# Designing a minibinder against a glutaredoxin

A tyrosine sits on a helix of the glutaredoxin from Desulfomonile tiedjei, offering a binder both an aromatic ring and a hydrogen-bonding hydroxyl. Around it lie nonpolar side chains, acidic groups and loop backbone. We approach this site with a 94-residue minibinder.

Target sequence: MTDAAHHEEELNDSPDAVLVEVICERYHCVMYDYAITTVEFVAEDFEKAVRVRPVVRRGNRENAERFFELCKRNGRHLSVPTILIDGKVVFTDVPGPEELRKAIEQALDARKSVADLG

Starting binder: DYEIKGDKLFLIFEVKPRKGIEKEAEKFVKDILKKELEKKNIKYKVKFNWQFRPKTGKLRADLIIFFKRSANKEFVERIGKAIEEEFKKKFVNQ

All structures and effects here are a structural model's predictions, plausible but untested by experiment. Each step mutates the binder and compares the result with the parent sequence, meaning the best design so far.

## The rim around the target's F41 and E98

Step 1 is Y44F. Think of it as a large downgrade to predicted binding. Binder Y44, on strand 3, only grazes the target's F41, yet without its hydroxyl the model cannot place the binder reliably. So marginal a contact does not explain the loss.

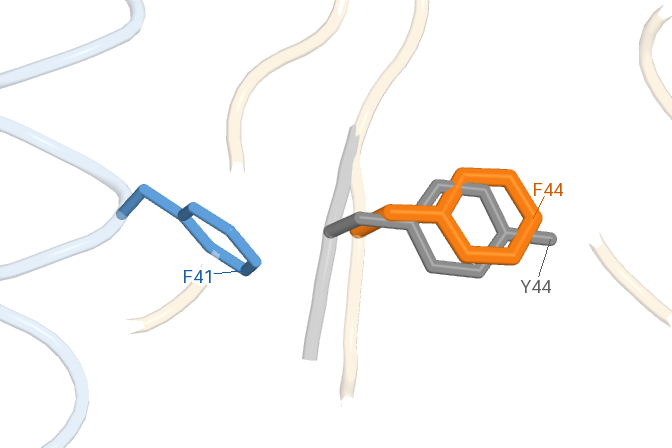
Y44F laid onto the parent's pose near target F41, with the old side chain gray, the new one orange and target residues blue. Each close-up shows one of several predicted models, with close polar atoms joined by dashes; the text goes by what most predictions agree on, which may be fewer bonds.

Step 2 is R69Q. Predicted affinity, with the parent sequence as reference, falls sharply. Binder R69, in a loop, forms a salt bridge with target E98 while lying against the like-charged target R101. Glutamine cannot keep that bridge, which may be why no dependable pose emerges.

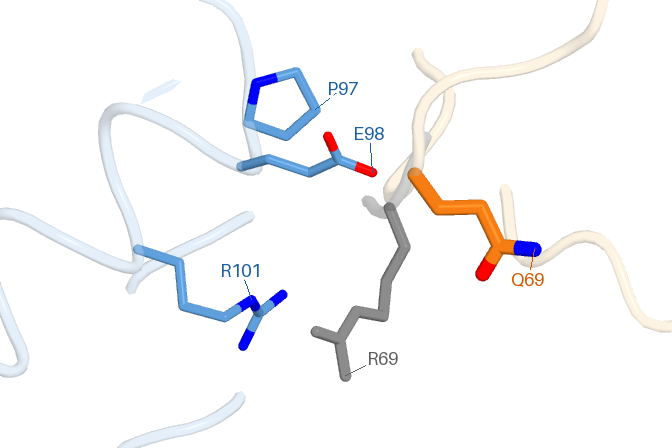
R69Q beside target P97, E98 and R101.

Step 3 is I64V+R69K. According to the prediction, this variant binds far worse than the parent sequence, and its placement is uncertain. Valine shortens the strand 4 side chain resting on target Y34, while lysine keeps the charge at binder position 69 but lacks arginine's broad guanidinium group. Either mutation could be responsible.

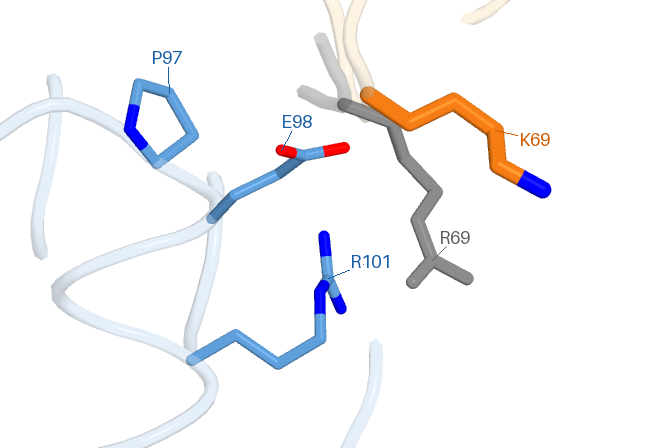
R69K beside target P97, E98 and R101.

## The helical face and its neighboring loops

Step 4 is F66I+F67M. Against the parent sequence, the pair is predicted to leave a much poorer binder, with no reliable pose. On strand 4, binder F66 lies against target Y34 and T37, and binder F67 brushes target F41 and P97. Both replacements are nonpolar, so shape may matter, but their effects cannot be separated.

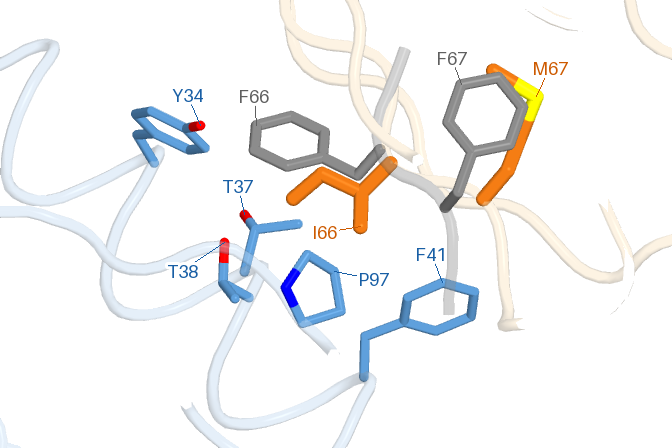
F66I+F67M with target Y34, T37, T38, F41 and P97.

Step 5 is K68W, which the model treats as a major downgrade to binding. Binder K68 reaches from a loop along target F41 to form salt bridges with target E44 and D45. Tryptophan brings bulk and no charge to this acidic patch, a plausible reason why the model no longer settles on a complex.

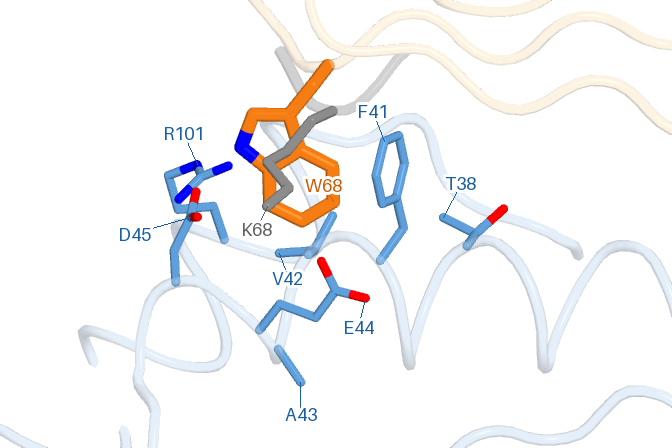
K68W laid onto the parent's pose near target F41, E44, D45 and R101.

Step 6 is F66N. Computed affinity drops steeply relative to the parent sequence, and the pose becomes unreliable. A small polar amide replaces the ring that meets target Y34 and T37, suggesting that this position needs nonpolar surface.

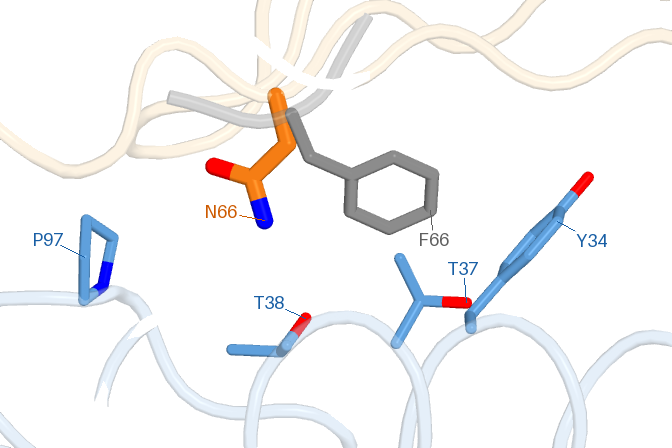
F66N laid onto the parent's pose near target Y34, T37, T38 and P97.

Step 7 is K8E+Y44F. The variant is predicted to bind far worse than the parent sequence, again without a trustworthy placement. Binder K8, on strand 2, donates a hydrogen bond to the backbone of target P95, which glutamate cannot do. However, Y44F alone has the same outcome, so we cannot judge K8E from this step.

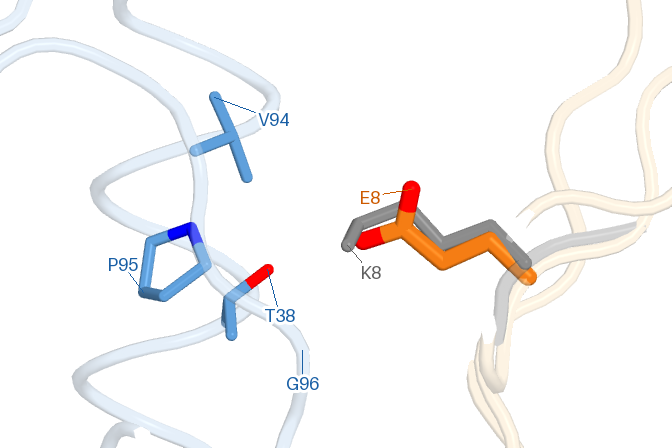
K8E laid onto the parent's pose near target T38, V94, P95 and G96.

Step 8 is F66L. Against the parent sequence, it is predicted to make a better binder. Leucine gives up target Y34, keeps T37 and gains T38, F41 and P97. It probably fits between these helices better than a flat ring, while supplying the nonpolar surface that asparagine lacks. Isoleucine, tried only alongside F67M, branches closer to the backbone and need not fit the same way.

The surrounding contacts also rearrange. Binder D7 gains contact with target G96 and a hydrogen bond to the backbone of target E98, and binder K8 switches its backbone partner from target P95 to V94. Binder K45 and K47 lose their salt bridges to target E44 and D33, respectively. F66L is carried forward.

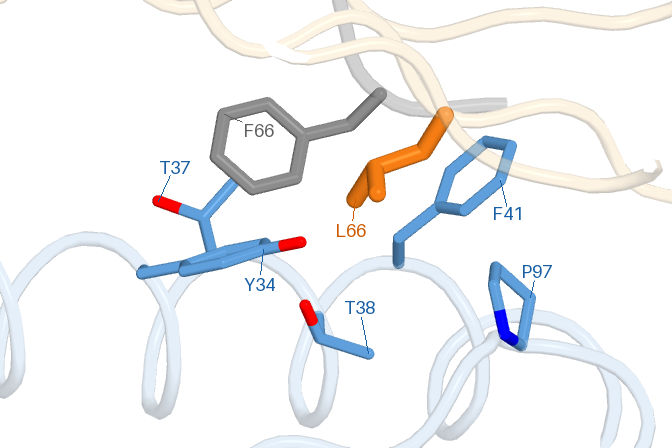
F66L among target Y34, T37, T38, F41 and P97.

Step 9 returns to Y44F, now with L66 in place. Think of it as neutral for predicted binding. Either ring only skims target F41, and new hydrogen bonds from the backbone of binder D62 and L63 to target Y34 bring no clear gain. The contrast with step 1 suggests that the starting pose is fragile, so the early losses may overstate the importance of individual residues. Y44 stays.

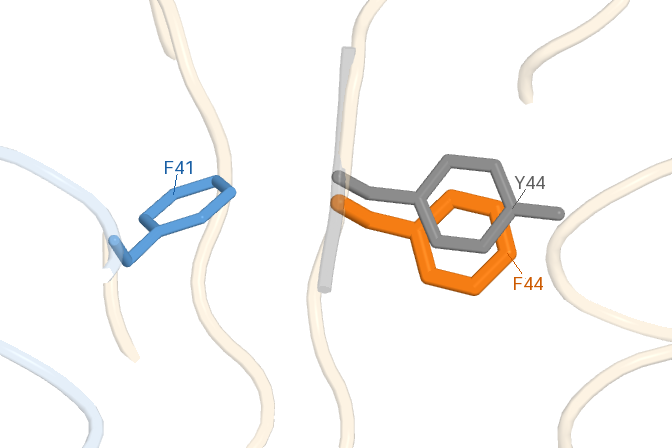
Y44F next to target F41.

## The corner at the target's H28 and D33

Step 10 is N49S. Predicted affinity increases over the parent sequence. On strand 3, binder N49 hydrogen-bonds to target H28 and D33 and touches V30. Serine preserves all of this and also nestles against D33, perhaps because a shorter polar side chain allows a closer fit. N49S joins the parent sequence.

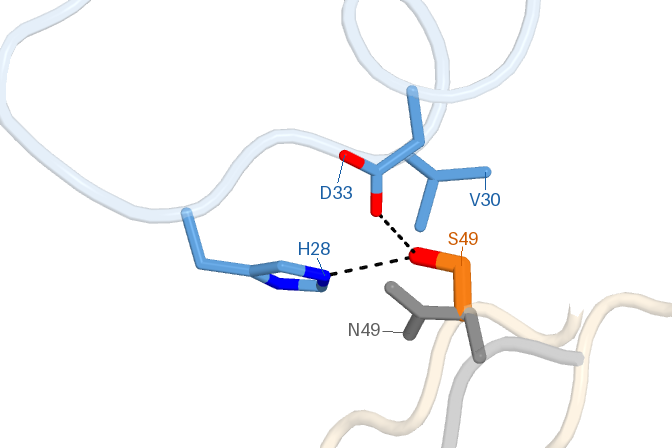
N49S with target H28, V30 and D33.

Step 11 is S49W. According to the prediction, this variant binds worse than the parent sequence. Tryptophan leans on target H28 and V30 but loses the hydrogen bonds and the contact with D33. This corner appears to favor a compact polar partner, so S49 remains.

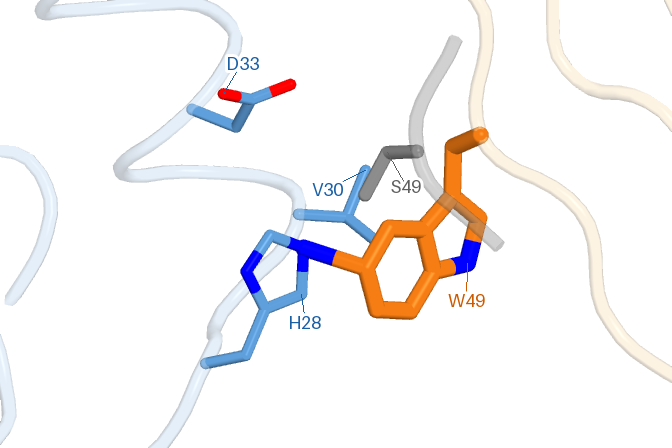
S49W with target H28, V30 and D33.

## Charged contacts at the target's E98 and E44

Step 12 is D7E. It is predicted to leave a much poorer binder than the parent sequence. Binder D7, in a loop, fits against target G96 and P97 and hydrogen-bonds to the backbone of E98. Glutamate loses these contacts but remains near the like charge of E98, and binder K68 also loses its salt bridge to target E44 and its contact with D45. The extra methylene probably carries the carboxylate past its backbone partner.

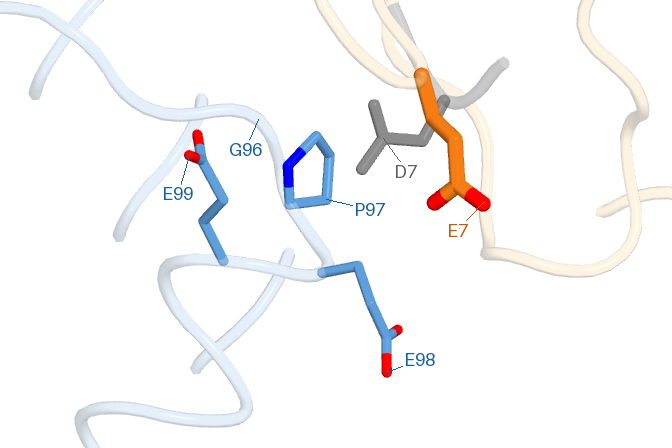
D7E near target G96, P97, E98 and E99.

Step 13 is K45R+A71L. Think of the pair as an upgrade to predicted binding. On strand 3, binder K45 touches target T37 and F41, whereas arginine keeps F41, leaves T37 and restores the salt bridge to E44. Binder position 71, in a loop, has no lasting target contact as either residue. The bridge is an attractive explanation, but neither mutation is tested alone, and both are carried forward.

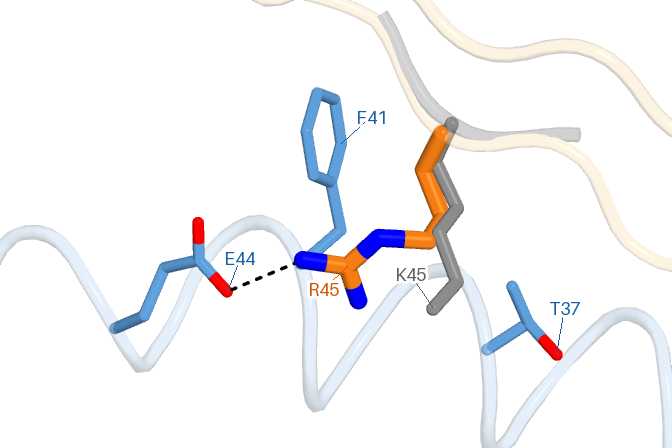
K45R with target T37, F41 and E44.

## Around the target's Y34 and V30

Step 14 is F10L. Modelled affinity rises relative to the parent sequence. This strand 2 position rests against target Y34 both before and after, so the contacts do not explain the gain. Leucine may simply fit the tyrosine more comfortably, and it is kept.

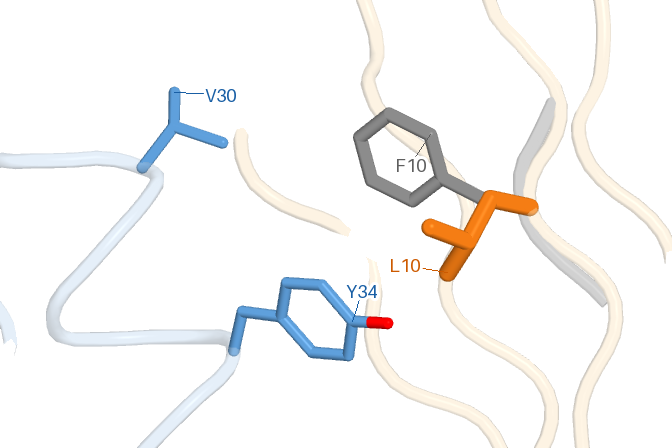
F10L beside target V30 and Y34.

Step 15 is I42V+D62H. The model has this variant binding about as well as the parent sequence. Binder position 42, in a loop, stays clear of the target, and position 62 on strand 4 touches target V30 as either residue. Binder K8 no longer lies against target Y34, and the hydrogen bonds from binder S49 to target H28 and from the binder K68 backbone to target R101 disappear, without evident net cost. Neither mutation is adopted.

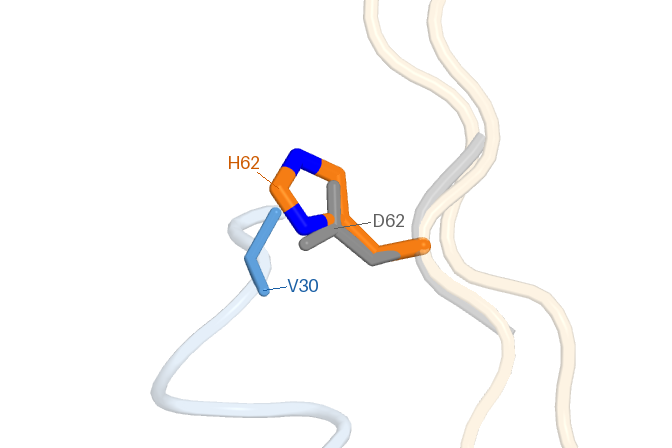
D62H next to target V30.

Step 16 is K8R. Against the parent sequence, it leaves predicted binding essentially unchanged. Binder K8 now lies along target Y34 and hydrogen-bonds to both that residue and the backbone of V94. Arginine keeps those bonds, adds one to the P95 backbone and rests on G96 instead of Y34, while binder S49 loses its bond to target H28. Either long, basic side chain seems adequate, and K8 stays.

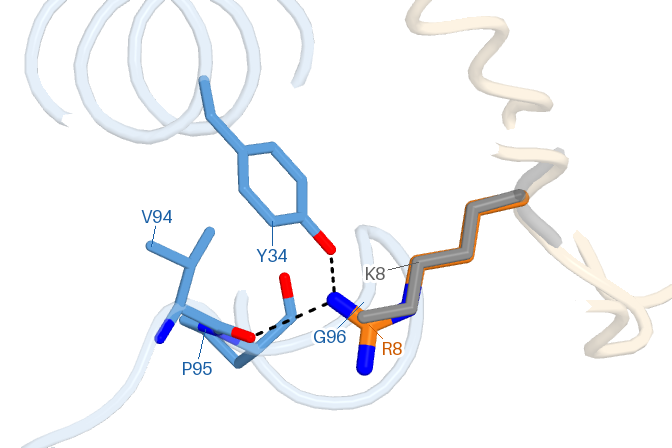
K8R with target Y34, V94, P95 and G96.

Step 17 is K8N. Think of it as a large downgrade to predicted binding. Asparagine keeps the contacts with target Y34 but loses the V94 backbone, probably because it is too short to span both. The pose shifts, bringing binder K5 against target Y34 and binder L10 against target M31. Meanwhile binder D7 and S49 lose hydrogen bonds to target E98 and H28, respectively, and binder K47 leaves target D33. K8 is retained.

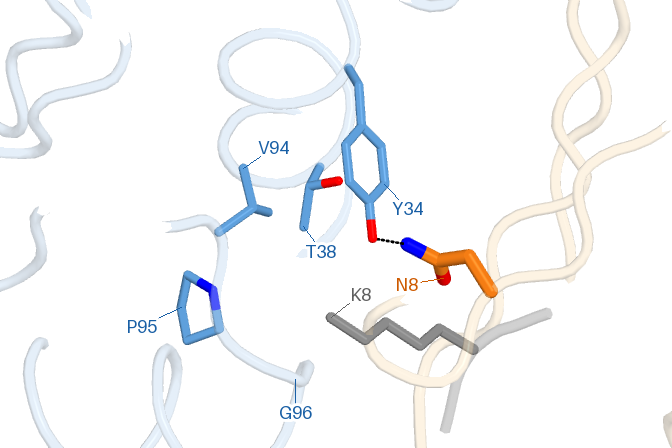
K8N with target Y34, T38, V94, P95 and G96.

## The assembled interface

The best design overall comes from step 14 and carries F10L+K45R+N49S+F66L+A71L. It is predicted to bind far better than the starting binder, with a confidently modelled interface.

Final binder: DYEIKGDKLLLIFEVKPRKGIEKEAEKFVKDILKKELEKKNIKYRVKFSWQFRPKTGKLRADLIILFKRSLNKEFVERIGKAIEEEFKKKFVNQ

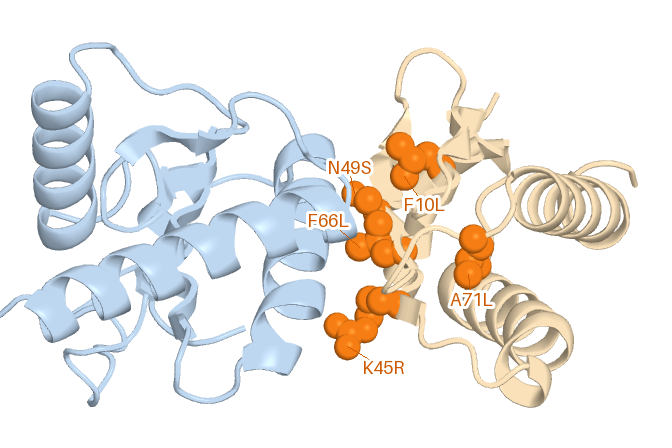
The final complex, with the target pale blue, the binder pale orange and side chains that differ from the start as orange spheres.

The predictions favor a nonpolar center, with binder L66 among target T37, T38, F41 and P97, and binder L10 and I64 against target Y34. Leucine is preferred to phenylalanine at both 10 and 66.

Around that center, they favor polar side chains of suitable length. Binder position 7 suits aspartate, which meets the target E98 backbone, and position 8 suits lysine or arginine, which link target Y34 to the V94 backbone. Position 49 suits a small hydrogen-bonding residue facing target H28 and D33. Basic residues at binder positions 45 and 68 complement the target's E44 and D45 patch, although R45 is tested only together with L71.

The predictions argue against lengthening binder D7, shortening K8 or placing tryptophan at 49. They also disfavor asparagine at 66, tryptophan at 68 and glutamine at 69, with the caution that these are tested only in the apparently fragile starting design.